Scientist: The target is an ACB domain-containing protein from Pleosporales, possibly just one domain of it, and the binder is a nanobody.

Target: MPSAKFEEVYKKTREIKTGPSNDDLLNLYAYAKVAQGEDIEKAPKPGMMDFTGKAKRKRWQEVVDANTSQADAEKKYIELGESLIKTHLK

Starting nanobody: EVQLVESGGGLVQPGRSLTLSCAASGFTVKTSIMGWYRQAPGKQRELVAAIYNDDIADIDSVRGRFTISRDNAKNSIYLQMNSLRPEDTALYYCARIVLSVGTKEPKLYWGQGTQVTVSS

Predicted starting complex, target first:
């Protein structure tokens, strides 16, 4: 379902080792989940002490609650991802 | 360049209070996932409380007694510890938690720690 451009950017962002802010990484995570059509209600809930997992799930829920379509999430992922690749991938 | 400096530990009697401070440099706490961990002698380091934006998590054994907070202007986090018990005796660490892309485990950065001893 996701576009070829999304898949290209998705693969390249995974090569980034360090640098992006936590907010940017949470946004990338959430946009990817929505773009890939994943159902937040079926995802495993993070454990009580898994604070980073809770932060990821919270951002994902926010993107879902904003009624972000898969197409919009792809677009947002590509825009943010290309910016981060330009800044951090060397 | 990244530094975390804990302070405020000490020897206190059971039932008393302490406030731990963690001054950060080299990054901004406002946009960071920050936490307090503790390590008692012979035990593994455990998360005590964490904060990111408006979200807070803490462990059951300290709930209602310890409060994590953040002061963005001072680039610092705090742990208010009330009703201290001997089992709270530990070396307390300030931590910066850095996410990785995708589902990779986060990277943790620690300060030197500040000792809290609760004893009669």
């Amino acid at each position: 379902m996701p576009s070829a451009k999304f898949e290209e950017v998705y693969k390249k962002t995974r090569e980034i080792k360090t640098g992006p802010s936590n907010d940017d990484l949470l946004n990338l995570y959430a946009y990817a989940k929505v773009a890939q059509g994943e159902d937040i209600e079926k995802a495993p809930k993070p454990g009580m002490m898994d604070f980073t997992g809770k932060a990821k799930r919270k951002r994902w829920q926010e993107v879902v609650d904003a009624n972000t379509s898969q197409a919009d999430a792809e677009k947002k992922y590509i825009e943010l991802g290309e910016s981060l690749i330009k800044t951090h991938l060397k | 360049e990244v530094q975390l400096v804990e302070s405020g530990g000490g020897l206190v009697q059971p039932g008393r209070s302490l406030t731990l401070s963690c001054a950060a440099s080299g990054f901004t706490v406002k946009t960071s996932i920050m936490g307090w961990y503790r390590q008692a002698p012979g035990k593994q380091r455990e998360l005590v409380a964490a904060i990111y934006n408006d979200d807070i998590a803490d462990i059951d054994s300290v709930r209602g007694r310890f409060t994590i907070s953040r002061d963005n202007a001072k680039n610092s986090i705090y742990l208010q510890m009330n009703s201290l018990r001997p089992e709270d005796t530990a070396l307390y660490y300030c931590a910066r938690i850095v996410l990785s892309v995708g589902t990779k485990e986060p990277k943790l950065y620690w300060g030197q720690g500040t000792q809290v001893t609760v004893s009669s």

How does the starting design sit?

Colleague: Its CDR1 residue I33 and CDR2 residues A50, Y52, D55 and A57 gather around target F51. I33 also meets target N22, Y52 meets target L26, and D55 forms a salt bridge with target K58. Binder L47 and I59 rest against target M49.

In CDR3, L99 lies against target N22, L25, L26 and T52, with a backbone hydrogen bond to N22. V101 touches target R14 and L25, G102 makes a backbone hydrogen bond to target K56, and P106 leans on target T52.

Numbering is sequential along each chain, not an antibody scheme. All structures and binding outcomes here are computed, with no experiment behind them.

Scientist: What does I51V/V101D do?

Colleague: It is predicted to weaken binding. Binder I51 only grazes target F51, whereas V101 sits against target R14 and L25. The variant has no reliable pose. Aspartate might seem a partner for arginine, but burying its charge beside leucine is probably costly, though either replacement could be responsible.

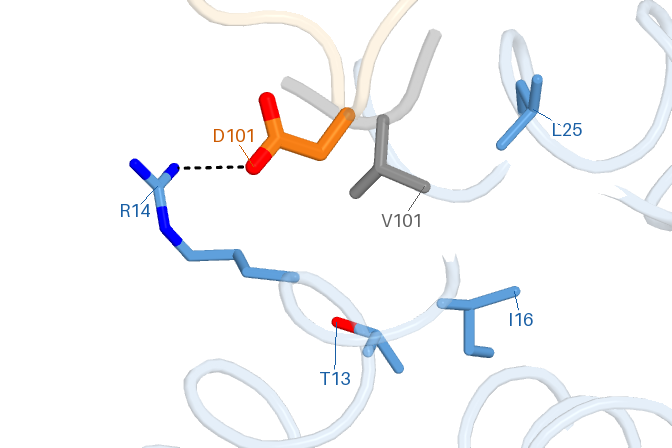
V101D, with the old side chain in gray, the new one in orange, and target T13, R14, I16 and L25 in blue. Here and below, any dashes link polar atoms that lie close in one sampled model; the text counts only contacts that most of the models share.

Scientist: What about T31I/V98T, in CDR1 and CDR3?

Colleague: That pair comes out behind in the prediction. Both original residues merely brush target N22, and the variant cannot be placed with confidence. One replacement removes a hydroxyl and the other adds one, but such faint contacts don't explain the loss.

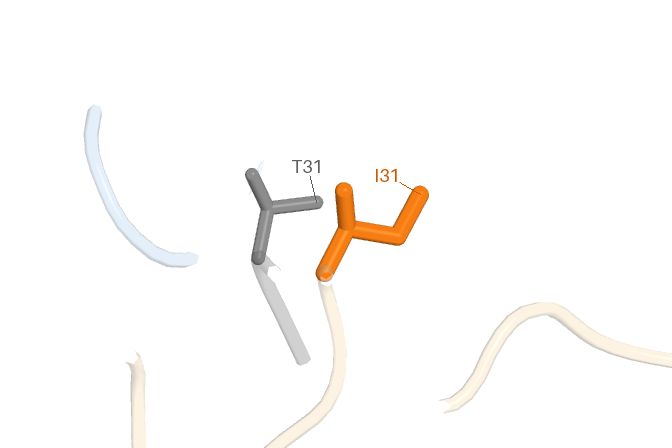
T31I, with no target residue near enough to draw.

Scientist: How does S32W/A50Y/L99S fare?

Colleague: Predicted binding is weaker, and the pose is uncertain. Small side chains near target N22 and F51 become bulky aromatics, while serine at binder 99 lacks the hydrophobic bulk that leucine lays against target L25, L26 and T52. Crowding and lost packing are both plausible causes.

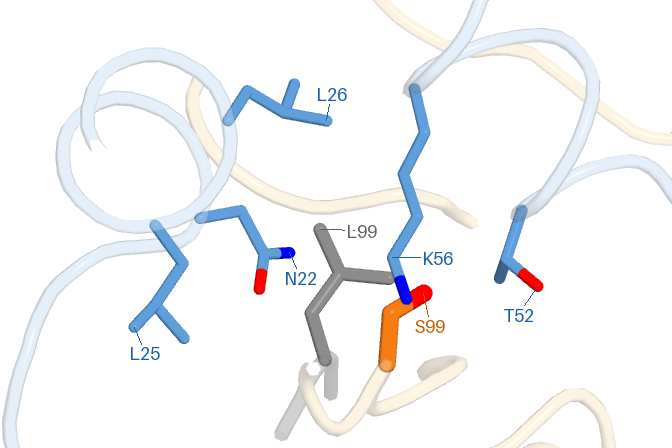
L99S, with the variant laid onto the earlier pose, beside target N22, L25, L26, T52 and K56.

Scientist: And G102Q in CDR3?

Colleague: Predicted binding is about the same. Glycine's backbone hydrogen bond to target K56 gives way to hydrogen bonding with target R14 and packing against target K17. Binder V101 also gains a backbone bond to R14. The exchange appears to even out, and it isn't kept.

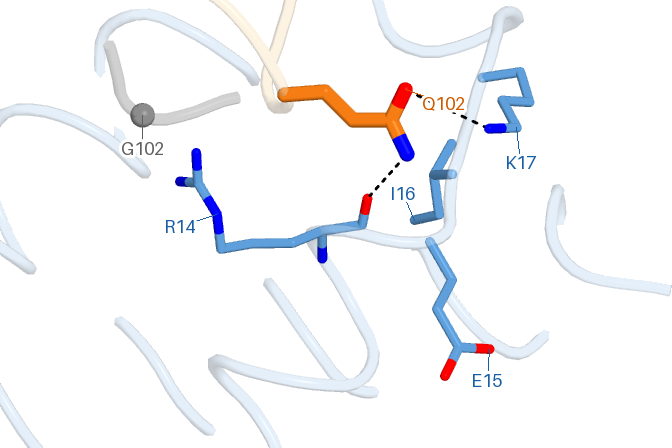
G102Q, with the old binder laid onto the new pose, near target R14, E15, I16 and K17.

Scientist: What happens with S100T, in the same loop?

Colleague: It comes out level in the prediction. Serine skims target L25 and K56, and threonine, with its extra methyl, skims only L25. The starting design remains the current lead.

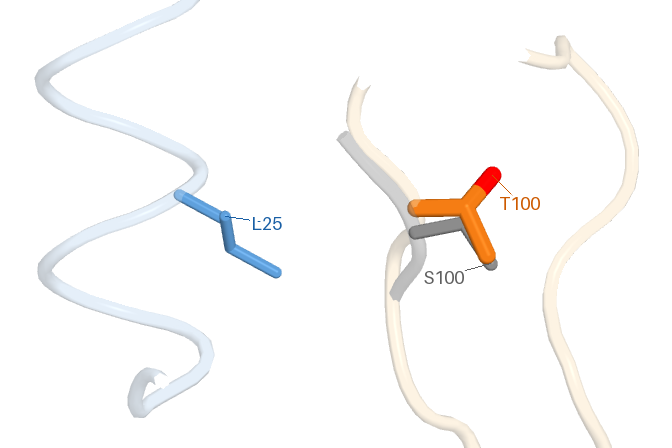
S100T beside target L25.

Scientist: What is the effect of Y52R/I97V?

Colleague: The predicted effect is negative. Binder Y52 lies against target L26 and F51, while I97 in CDR3 hardly reaches target N22 and T52. No dependable pose emerges. A flexible, charged arginine may suit that hydrophobic patch poorly, but this pair doesn't isolate it.

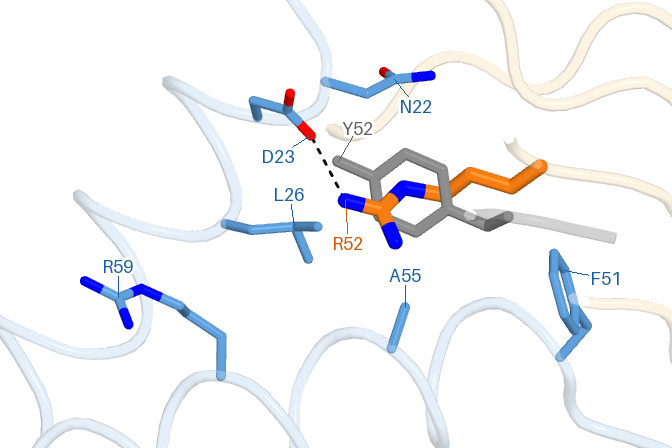
Y52R among target N22, D23, L26, F51, A55 and R59.

Scientist: And A50Y/I51S, both in CDR2?

Colleague: This variant is expected to be a weaker binder. Binder A50 sits against target F51, which I51 scarcely touches. With the new pose unresolved, I can only infer that tyrosine crowds F51, or that serine removes hydrophobic support within the nanobody.

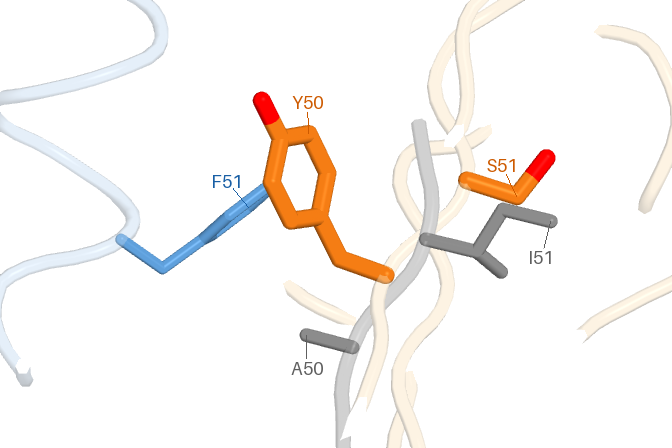
A50Y/I51S next to target F51.

Scientist: How about A57L/V101I?

Colleague: It is predicted to strengthen binding. Leucine at binder 57 keeps the contact with target F51, and isoleucine at 101 retains target R14 and L25 while reaching T13. Larger aliphatic side chains may fill these sites more fully, although their contributions can't be separated. Both go into the current lead.

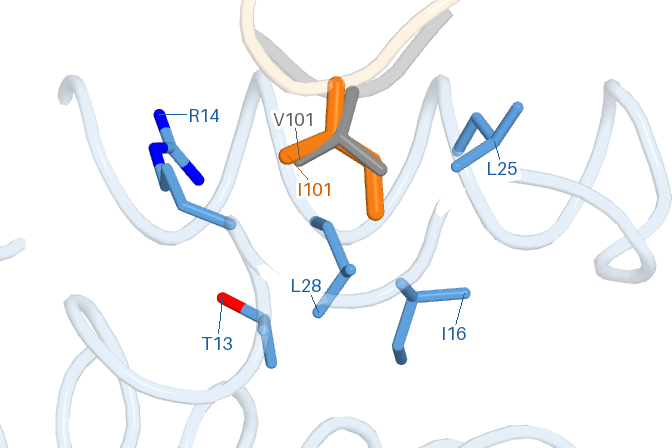
V101I with target T13, R14, I16, L25 and L28.

Scientist: From there, what does I59W/T103Q/K104Y do?

Colleague: It falls behind the current lead in the prediction, with no trustworthy pose. Binder I59 rests on target M49, whereas T103 and K104 in CDR3 only graze target K56. Tryptophan may be too bulky beside the methionine, or the other replacements may disturb CDR3.

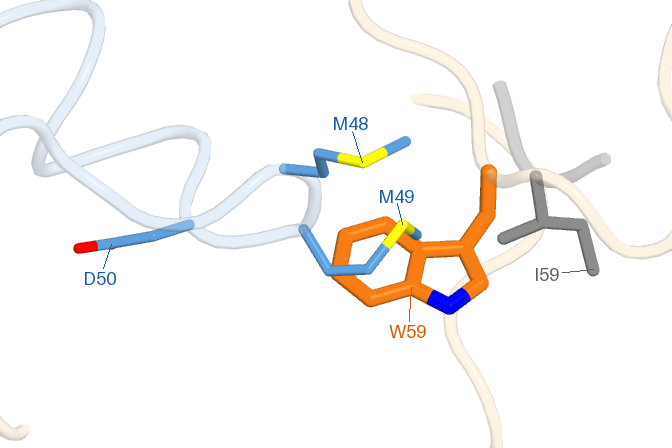
I59W, with the variant laid onto the earlier pose, near target M48, M49 and D50.

Scientist: What about I56L/I101Y?

Colleague: Predicted binding is much weaker. Binder I56 in CDR2 has only marginal contact with target F51, but I101 nestles against target T13, R14 and L25. A rigid tyrosine ring plausibly fails to fit where valine and isoleucine do. The placement is uncertain, however, and I56L may contribute.

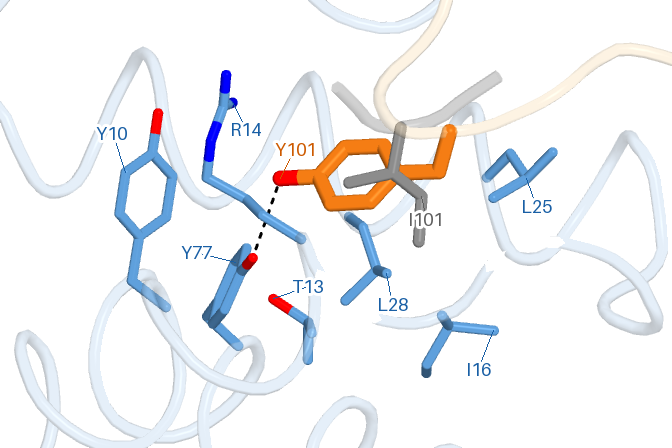
I101Y amid target Y10, T13, R14, I16, L25, L28 and Y77.

Scientist: And P106T?

Colleague: That replacement is predicted to weaken binding. Proline leans on target T52, and the threonine variant has no well-defined pose. Because proline's ring also restricts the backbone, it may both supply a contact and hold CDR3 in shape.

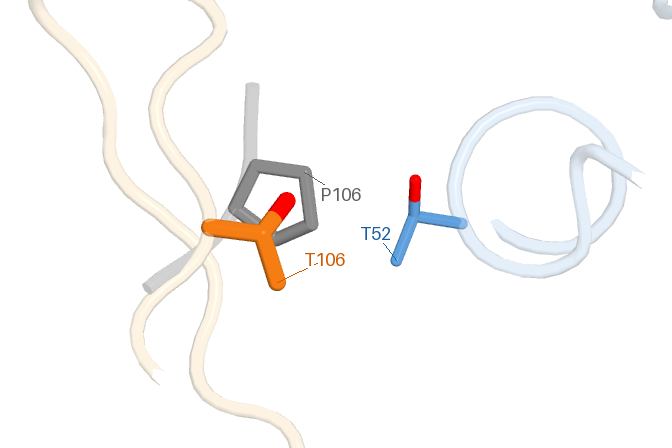
P106T beside target T52.

Scientist: How does L57D/L99N compare?

Colleague: It comes out far behind in the prediction. Binder L57 covers target F51, and L99 spans target N22, L25, L26 and T52. Aspartate and asparagine branch much as leucine does but prefer water, so they probably suit these largely hydrophobic sites poorly. There is no credible new pose, and neither replacement can be blamed alone.

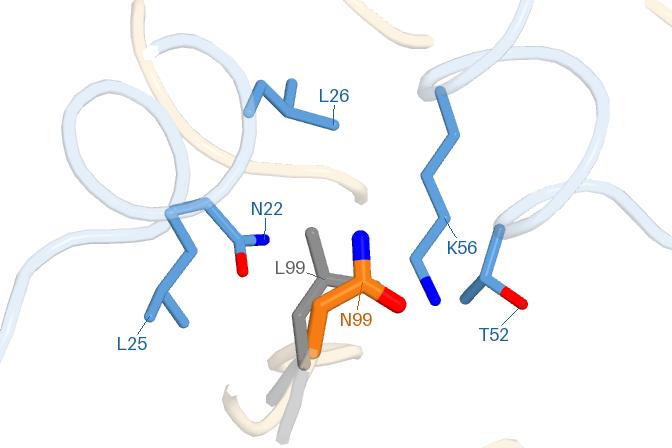
L99N with target N22, L25, L26, T52 and K56.

Scientist: What comes of A50G/D55T/I59Q in CDR2?

Colleague: Predicted binding is essentially unchanged. Glycine nearly loses target F51. Threonine touches F51 and replaces the salt bridge to target K58 with a hydrogen bond, while glutamine still meets target M49. Target N22 gains a backbone bond from binder T31, but loses those from I97 and L99, along with L99's packing. These shifts seem to balance, and the current lead stays.

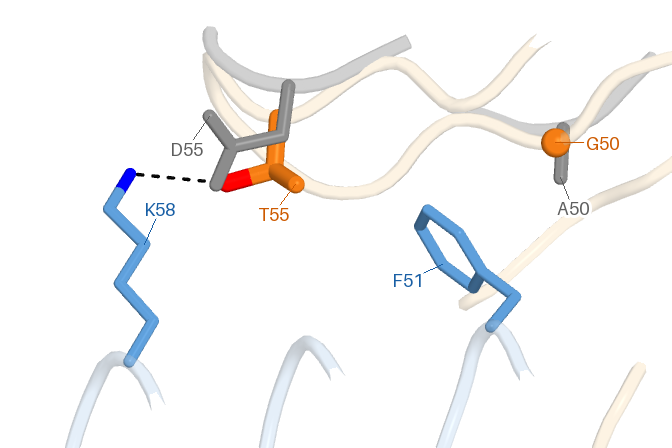
D55T and A50G near target F51 and K58.

Scientist: And I59V?

Colleague: The predicted effect is neutral, so isoleucine stays. The shorter valine still reaches target M49. Since glutamine does too, that contact doesn't seem to demand one particular side chain.

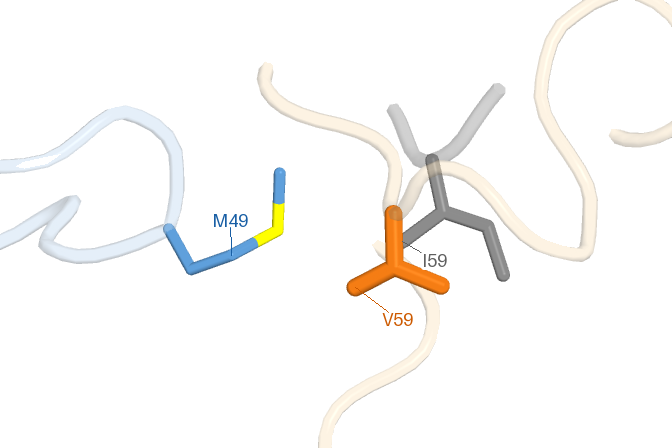
I59V beside target M49.

Scientist: What does Y52R do by itself?

Colleague: Predicted binding is weaker, and here the replacement is isolated. Tyrosine offers a flat ring to target L26 and F51, while the arginine variant can't be positioned reliably. Losing that ring, or putting charge against those hydrophobic residues, is the likely cost.

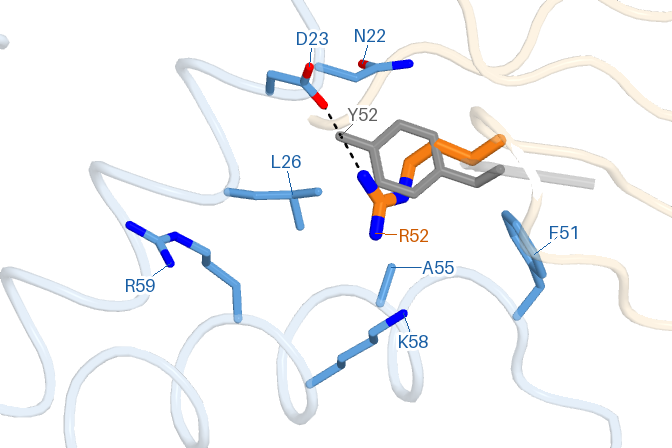
Y52R with target N22, D23, L26, F51, A55, K58 and R59.

Scientist: What about S100T on the current lead?

Colleague: This time it comes out ahead in the prediction and is kept. Serine brushes target L25, and threonine brushes both L25 and K17, which hardly explains the gain. The same replacement is neutral before A57L/V101I, so its effect may depend on its surroundings, perhaps the neighbouring binder I101.

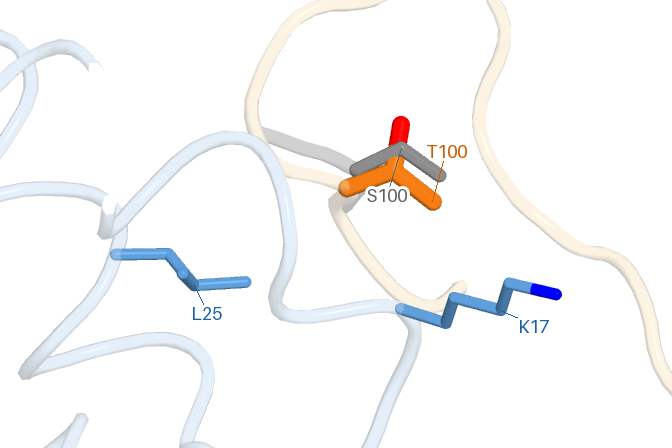
S100T near target K17 and L25.

Scientist: How does I33M in CDR1 fare?

Colleague: The predicted effect is positive, and it joins the current lead. Methionine keeps target F51 but gives up target N22. Binder Y52 now contacts N22 and hydrogen-bonds to the backbone of target D23, while binder D55 loses contact with F51. The flexible, unbranched methionine may give the tyrosine room to settle.

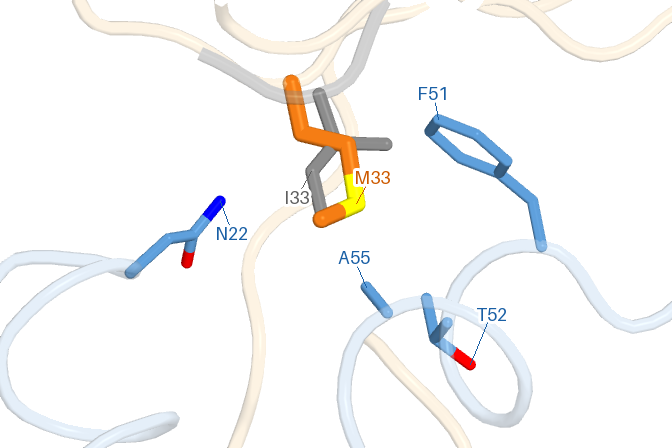
I33M among target N22, F51, T52 and A55.

Scientist: And T31I/D58Y, in CDR1 and CDR2?

Colleague: This variant is expected to be a stronger binder, and both replacements carry forward. Neither position holds a steady target contact before or after, although binder D55 regains target F51. An indirect effect on loop shape is possible, but the contacts leave the cause unclear.

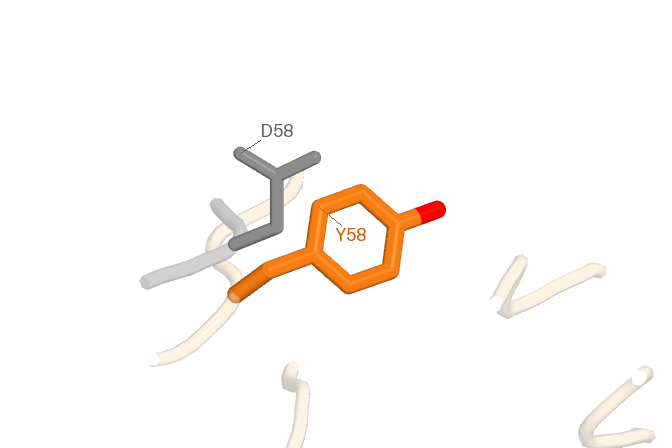
D58Y, with no target residue close enough to draw.

Scientist: What does Y52F/N53Y/G102T do?

Colleague: Predicted binding is stronger, and all three are kept. Phenylalanine retains target N22, L26 and F51 but, lacking a hydroxyl, loses the bond to the backbone of target D23. Binder 53, previously without a steady contact, now rests its tyrosine against D23 and hydrogen-bonds to it. In CDR3, threonine packs against target R14, which glycine only grazes, and I101 reaches target L28. Any of these could contribute.

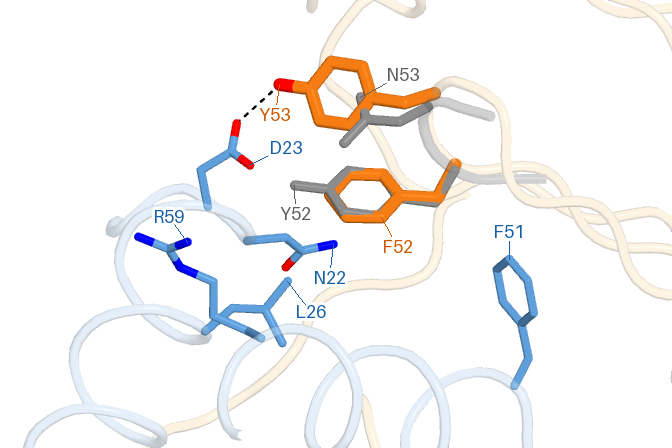
Y52F/N53Y with target N22, D23, L26, F51 and R59.

Scientist: Which design is best overall?

Colleague: The one carrying T31I/I33M/Y52F/N53Y/A57L/D58Y/S100T/V101I/G102T. It is predicted to bind far more strongly than the start, and its interface is modelled with confidence.

Final nanobody: EVQLVESGGGLVQPGRSLTLSCAASGFTVKISMMGWYRQAPGKQRELVAAIFYDDILYIDSVRGRFTISRDNAKNSIYLQMNSLRPEDTALYYCARIVLTITTKEPKLYWGQGTQVTVSS

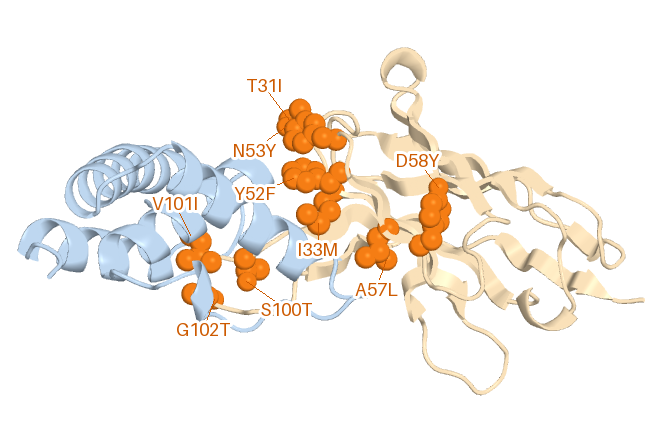
The whole final complex, with the target in pale blue, the binder in pale orange and side chains that differ from the start as orange spheres.

Scientist: So what does this target want from a binder?

Colleague: The predictions favor hydrophobic coverage of two neighbouring patches. Target F51 is surrounded by binder M33, A50, F52 and L57, with L57 also reaching target M49 and K54. That suggests a flexible hydrophobic side chain at 33, a small one at 50, an aromatic ring at 52 and an aliphatic one at 57.

Around target L25, they favor aliphatic side chains from CDR3. L99 spans target N22, L25, L26 and T52, and I101 fits among target T13, R14, I16, L25 and L28. Alongside, T102 meets target R14 and P106 meets target T52.

Polar contacts border these patches: backbone hydrogen bonds from binder I97 and L99 to target N22, Y53's hydrogen bond to target D23, and D55's salt bridge to target K58. Binder 55 seems to allow some variation, as does 59 against target M49.

The predictions argue most directly against arginine at binder 52 and threonine in place of P106. They also disfavor variants with polar residues at 99, aspartate at 57 or 101, or large aromatics at 50, 59 or 101, although those warnings come from combined replacements and are less certain.